# Tuning an antibody against a copper chaperone

The antibody in this design covers a mixed surface on a copper chaperone from Alsobacter soli: strands dotted with acidic and basic side chains, the loops beside them, and the start of a helix. All structures and outcomes here are computational predictions, not measurements.

Target sequence: MRAYDLGPTGDRRGEKALEDALRASLPGDVPVGIDLQHGEVRVGSDADPQVLVFAIESAGYPVTSVEEIRS

Starting antibody Fv: VH: QVQLQQPGTELVNPGASLKMSCKTSGYDFTRHRMHWVKQTPGQGLEWIGAIRPYEGITSYSQKFKGKATLTTDTSSSTAYMQLSSLTSEDSAVYYCARKELSGLAYWGQGTSVTVSS VL: QIVLTQSPSSLAVSVGEKVTLSCKSSQSLSYSSSRYNYLAWYQQKSGRSPKLLLHWASIRASGVPDRFTGSGSGTDFTLTISSVKAEDLAVYYCQQTINIEPTFGGGTKLEIK

The two are predicted to dock like this:
């Protein structure tokens, strides 16, 4: 599983826009968790991180780091 | 600008515990995991573990489970690593580091630990 | 765990020469259909902390001169310094970033004649 740490700024288009951008890039069965209060998006580890960084940033959330985490 | 500040040297007795600090500035401490890396002379670099400051969620290398304990103090923006039951094999330089994207872009200057009898 | 083998262990070159450093992984560092590779390169000068040069095999970190380039995919990776400068005297490490437990190569020491 990967964690995408979000920067505090950007054109933050809201959680729904972020979820829609992520789902457009993922198979429907890949787990996705969004925690905007703590600035983190979690995604299953078989997804390509570079594609997801682009999707998250296109929704207005700069990505500052990509972390490998246990599921 | 991001800064990670570590004490320079520690001399400790075998069997003791040591808690070392990594004071941070120039970024939001709670939004980034802090990584810890060991370097022994001639051995290169070994990842110890990482901690997310706000929740205290940790991950450890299998080798360092039971040896290292990672904690944070969010009020002072400081990460800590405690090493237990020190032996001469724990003599090393220990770094704290933070990622930018997938690489460790910011490093402390390292704490040189010498375990002596 | 993934083992990274760096070669050569050391080498000496003259200023202005091209240098190629090898990092070989015991397992693929890419996803199956992707060319994205989860490898980082670091430079460490004597008495200093490591400095990130490249991540994702070929993407330079901020402020890294363009004489440093990364290439390779899967299990075989190279760091190239197109025209070595005296300030490039260092040990160079690769690191895999595909696993929860990242691992480092043993390093290559670059000396300047």

H: and L: mark the antibody's heavy and light chains, each numbered sequentially, and unprefixed residues belong to the target. Each step makes one mutation in the best design so far, the incumbent.

## The light chain's first loop

Step 1: what does L:Arg35Pro do? The arginine, in CDR-L1, has no steady contact with the target.

Result: binding is predicted to weaken. The variant has no reliable pose, so the cause is unclear.

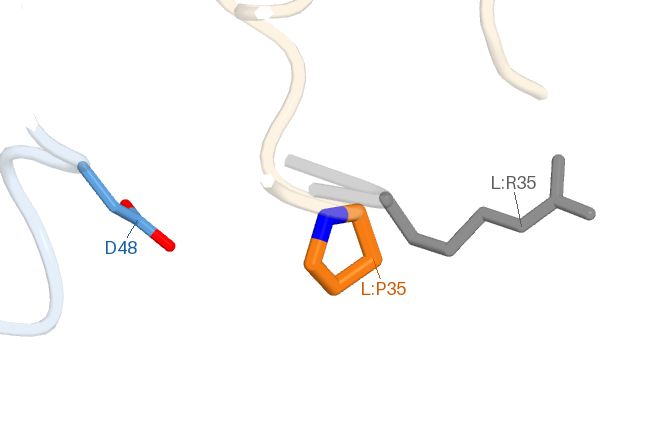
L:Arg35Pro near Asp48, with the old side chain gray, the new one orange and target residues blue. Dashes in these pictures mark polar contacts in a single prediction; only those that persist from model to model count as bonds in the text.

Step 2: how does L:Tyr36Asp fare? The tyrosine rests against Asp48 and Gln50, where the helix begins.

Result: it scores below the incumbent. Its placement is uncertain, but a carboxylate this near Asp48 would plausibly be repelled.

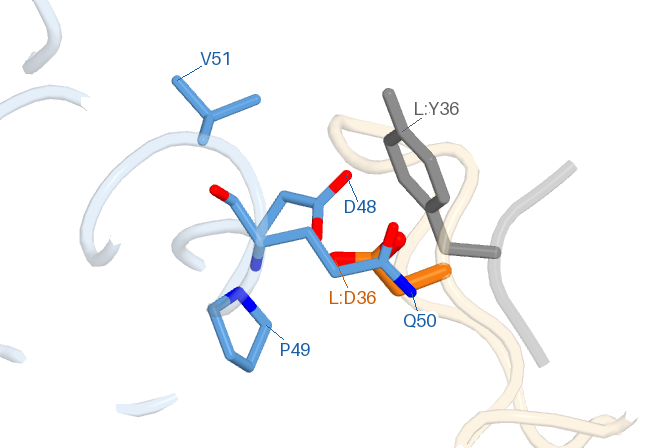
L:Tyr36Asp, overlaid on the incumbent's pose, with Asp48, Pro49, Gln50 and Val51.

## The heavy chain and the acidic strands

Step 3: what follows from H:Arg33Gln? This CDR-H1 arginine forms salt bridges with Asp5 and Glu40 and lies against Glu67, though it also sits near the positive Arg42.

Result: predicted affinity falls, and the model cannot place the antibody with confidence. Neutral glutamine cannot form either salt bridge, which probably outweighs any relief beside Arg42.

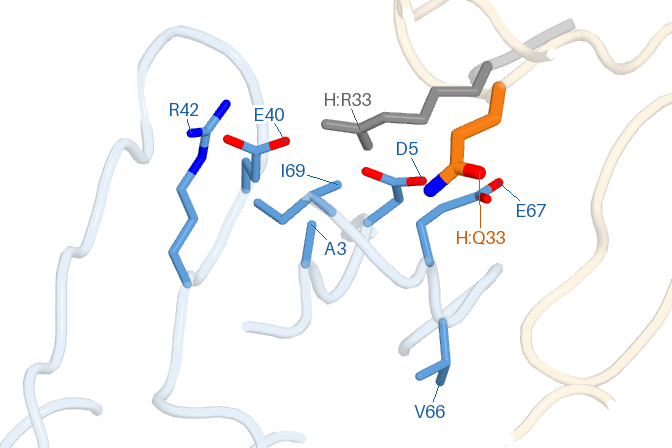
H:Arg33Gln, overlaid on the incumbent's pose, with Asp5, Glu40, Arg42 and Glu67.

Step 4: what about H:Lys99His? This CDR-H3 lysine lies along Glu67, pairs with its charge and hydrogen-bonds to the backbone of Val66.

Result: the mutation is expected to hurt. No dependable pose emerges, but histidine, shorter and mostly uncharged, seems a poor substitute for lysine's long positive reach.

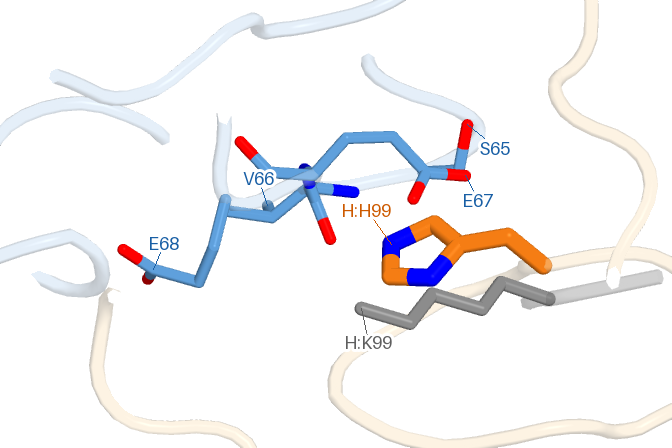
H:Lys99His, overlaid on the incumbent's pose, with Val66 and Glu67.

## Around Pro49 and Thr64

Step 5: how does L:Tyr38Asp change things? The CDR-L1 tyrosine presses against Pro49.

Result: it is predicted to bind better and becomes the incumbent. The aspartate makes no steady target contact at this stage, so the contacts leave the gain unexplained.

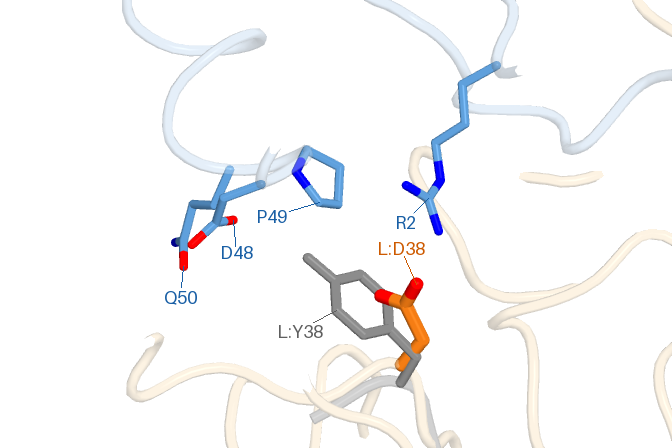
L:Tyr38Asp with Arg2, Asp48, Pro49 and Gln50.

Step 6: what does the charge reversal H:Glu100Lys bring? The CDR-H3 glutamate only grazes Thr64.

Result: predicted affinity rises, and the lysine is kept. It too only grazes Thr64, while elsewhere L:Tyr36 gains a hydrogen bond to Gln50. A positive charge may better suit this largely acidic surface, though no new salt bridge appears.

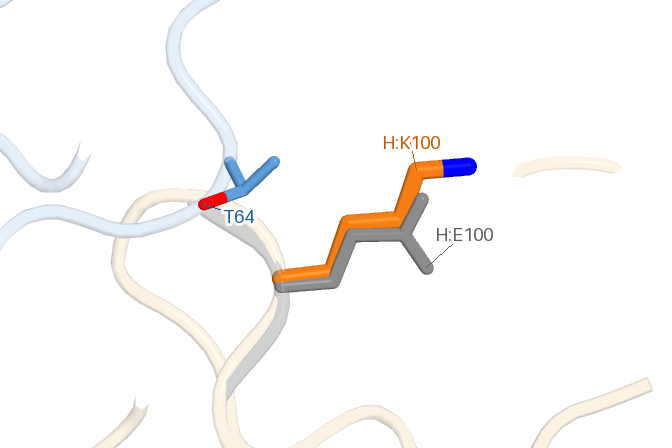
H:Glu100Lys beside Thr64.

Step 7: what happens with H:Leu101Phe? This CDR-H3 leucine makes backbone-to-backbone hydrogen bonds with Thr64 and Val66.

Result: binding is predicted to weaken sharply. The backbone bonds survive, but H:Arg31 loses its hydrogen bond to the Leu6 backbone and L:Asp38 comes close to the like-charged Glu68. Despite a new bond from L:Ser32 to Asp46, the bulkier ring may be nudging the antibody into a poorer fit.

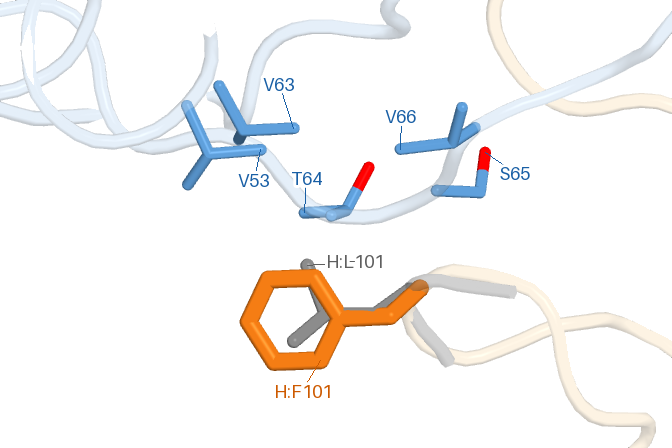
H:Leu101Phe with Val53, Val63, Thr64 and Val66.

## The start of the helix

Step 8: what comes of L:Tyr36Ser? The tyrosine now packs against Asp48 and Gln50 and hydrogen-bonds to the latter.

Result: the variant scores above the incumbent and replaces it. Serine hydrogen-bonds to both Asp48 and Gln50, and H:Leu101 gains packing against Val63. A small, neutral hydroxyl seems to suit this polar pair, without aspartate's negative charge.

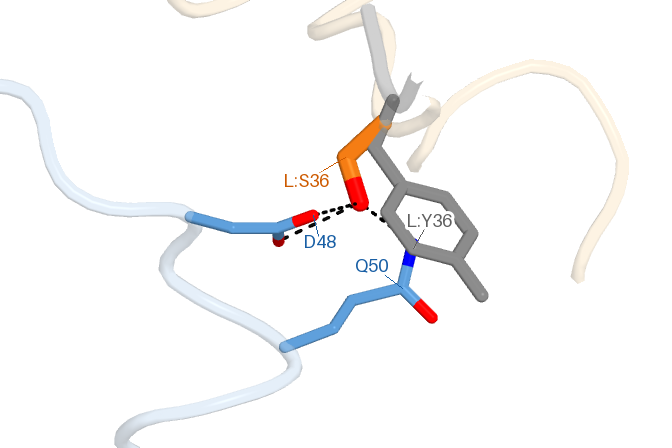
L:Tyr36Ser with Asp48 and Gln50.

Step 9: how does L:Ser36Phe compare? It puts a ring in place of the serine bonded to Asp48 and Gln50.

Result: the swap is expected to hurt, so serine stays. Phenylalanine lies against Arg2, Asp48 and Pro49 but makes neither hydrogen bond, suggesting that polar bonding matters more here than bulk.

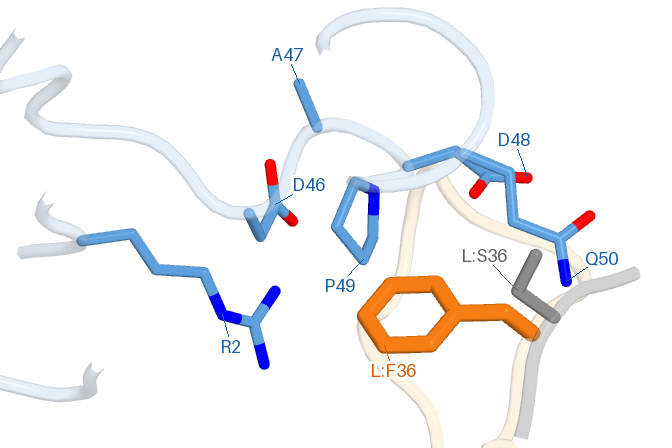
L:Ser36Phe with Arg2, Asp48, Pro49 and Gln50.

## The edges of the interface

Step 10: what is the effect of H:Asp28Thr? This CDR-H1 aspartate has no lasting contact with the target.

Result: predicted affinity is about the same, and the incumbent stands. Threonine just brushes Pro8, probably too lightly to matter.

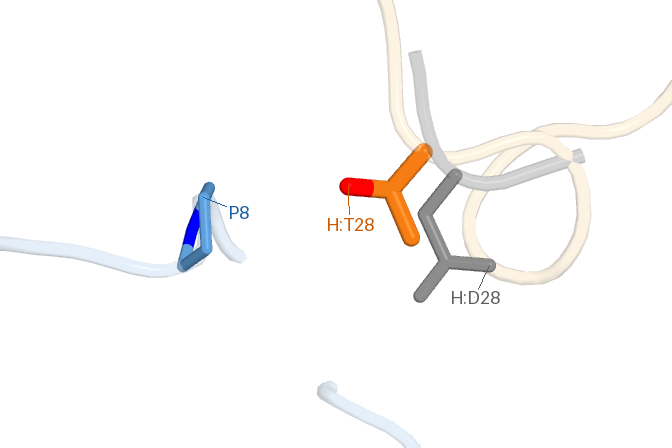
H:Asp28Thr beside Pro8.

Step 11: does L:Ile98Leu make a difference? The CDR-L3 isoleucine only skims Arg2 and Glu68.

Result: it scores level with the incumbent and is not kept. Leucine, similar in size and chemistry, makes the same faint contacts.

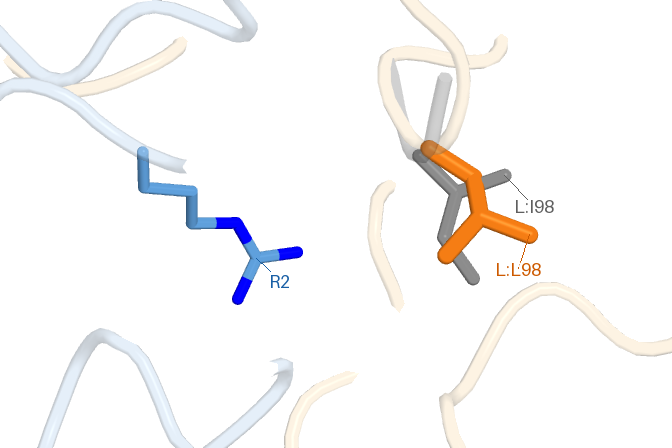
L:Ile98Leu beside Arg2.

## CDR-L1 along Asp46 to Pro49

Step 12: how does L:Ser34Gly play out? The serine touches Asp48 and hydrogen-bonds to it.

Result: it is predicted to strengthen binding and is carried forward. Glycine hardly touches Asp48, but L:Arg35 gains a backbone hydrogen bond to that residue, and L:Tyr31 adds packing against Asp46 and Ala47. Glycine's flexibility may let the loop settle closer, outweighing a lost salt bridge between H:Glu55 and Arg42.

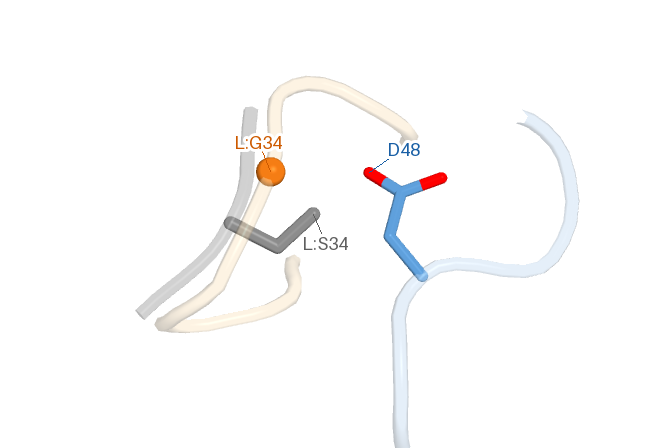
L:Ser34Gly beside Asp48.

Step 13: what does L:Ser33Asn do next door? This serine has only slight contact with Ala47, Asp48 and Val51.

Result: predicted binding is essentially unchanged, so serine remains. Asparagine packs against Ala47 and Asp48 and hydrogen-bonds to the Asp48 backbone. These contacts may only repay the cost of taking its amide out of water.

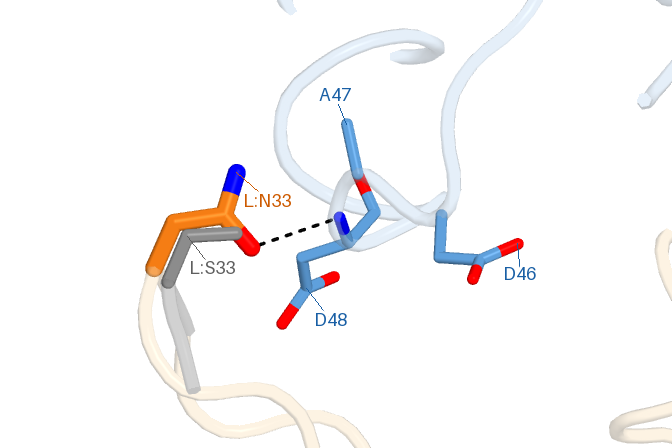
L:Ser33Asn with Asp46, Ala47 and Asp48.

Step 14: where does L:Tyr31Gly lead? The tyrosine hydrogen-bonds to Arg2 and lies across that residue and the stretch from Asp46 to Pro49.

Result: the variant is predicted to bind worse. Glycine keeps only a glancing contact with Asp46, and the backbone hydrogen bonds from L:Arg35 to Asp48 and from L:Ile98 to Arg2 disappear. The ring probably both covers the surface and steadies its neighbors.

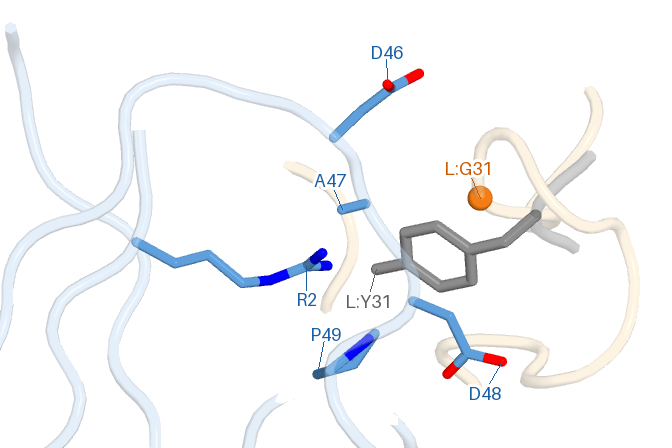
L:Tyr31Gly with Arg2, Asp46, Ala47, Asp48 and Pro49.

Step 15: how does L:Arg35Pro behave in the present loop? The arginine now hydrogen-bonds to Asp48 through its backbone.

Result: it scores about even with the incumbent and is set aside. Proline lacks a backbone NH and only brushes Asp48, so that bond appears dispensable. The contrast with step 1 suggests that proline's effect depends on the rest of the design.

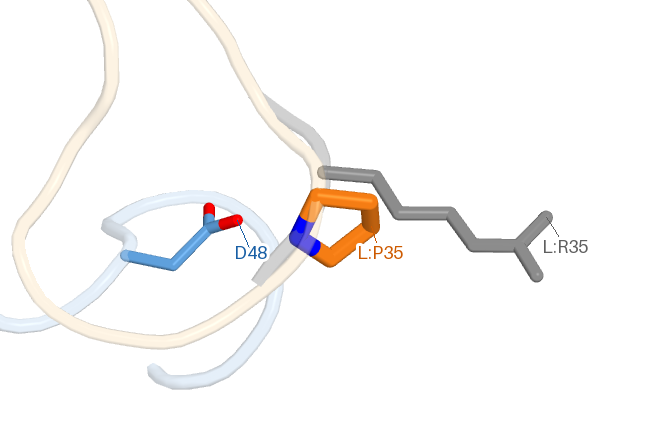
L:Arg35Pro beside Asp48.

## The third loops of both chains

Step 16: what results from H:Lys99Ile? The lysine still holds Glu67 by packing and a salt bridge, and the Val66 backbone by a hydrogen bond.

Result: predicted affinity falls steeply. Isoleucine rests against Ser65 and Glu67 but makes neither polar link, and L:Ile98 loses its bond to Arg2. Together with histidine's showing, this points to a need for a long, positive side chain.

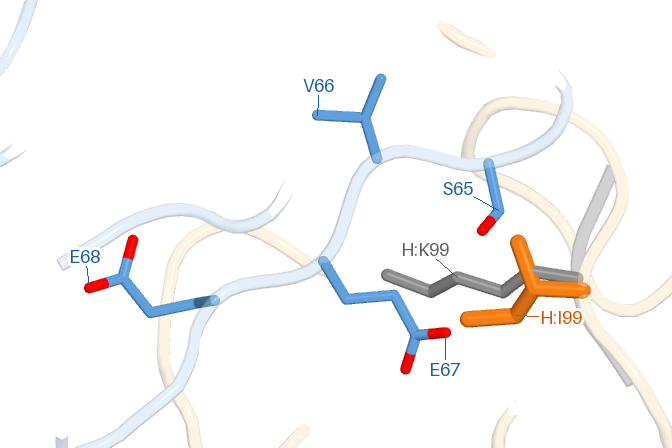
H:Lys99Ile with Ser65, Val66 and Glu67.

Step 17: what does L:Ile98Leu do in this setting? The isoleucine now makes a backbone hydrogen bond to Arg2.

Result: predicted binding hardly moves, and isoleucine stays. Leucine keeps the bond, as expected of a contact made by the main chain.

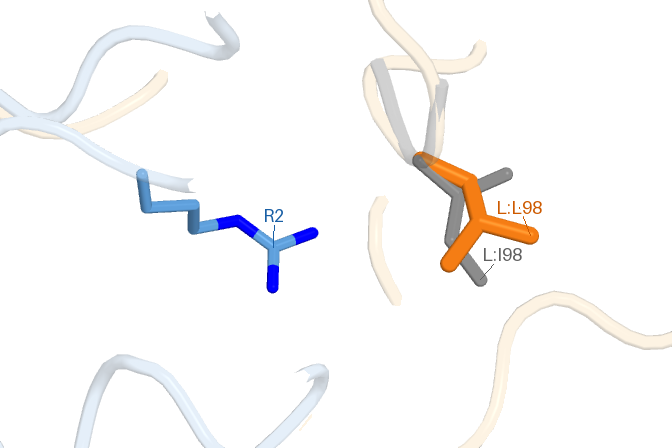
L:Ile98Leu with Arg2.

## What this surface wants

The best design overall comes from step 12 and carries L:Tyr38Asp + H:Glu100Lys + L:Tyr36Ser + L:Ser34Gly. It scores far above the starting antibody, and its interface is predicted with confidence.

Final antibody Fv: VH: QVQLQQPGTELVNPGASLKMSCKTSGYDFTRHRMHWVKQTPGQGLEWIGAIRPYEGITSYSQKFKGKATLTTDTSSSTAYMQLSSLTSEDSAVYYCARKKLSGLAYWGQGTSVTVSS VL: QIVLTQSPSSLAVSVGEKVTLSCKSSQSLSYSSGRSNDLAWYQQKSGRSPKLLLHWASIRASGVPDRFTGSGSGTDFTLTISSVKAEDLAVYYCQQTINIEPTFGGGTKLEIK

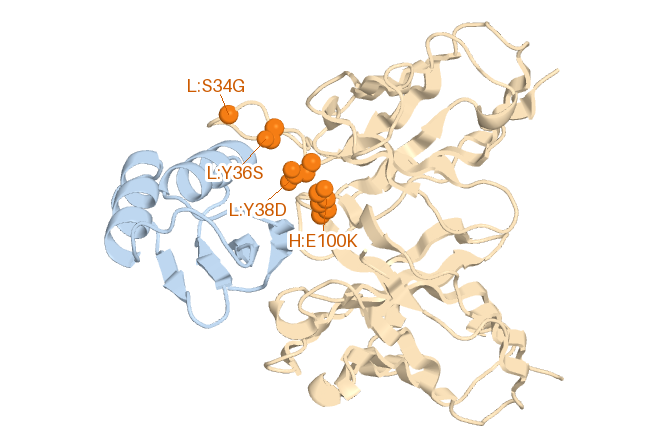
The final complex, with the target pale blue, the antibody pale orange and the side chains that differ from the start as orange spheres.

On the strands, the predictions favor long, positive side chains: H:Arg33 for Asp5 and Glu40, and H:Lys99 for Glu67. H:Arg52 and H:His35 also engage Glu40 and Glu67, respectively, though neither was varied. Lysine is preferred to glutamate at H:100, and leucine to phenylalanine at H:101, where the backbone pairs with Thr64 and Val66.

Near the helix, the predictions favor one broad aromatic, L:Tyr31, among smaller residues: a flexible glycine at L:34, a serine at L:36 bonding to Asp48 and Gln50, and an aspartate at L:38, which in the final model forms a salt bridge with Arg2 despite lying near Glu68. H:28, L:33 and L:98 tolerate the modest swaps tried.

The changes to avoid, on these predictions, are removing the charge at H:33 or H:99, putting a bulky ring at H:101, stripping the side chain from L:31, and placing an acid or an aromatic at L:36.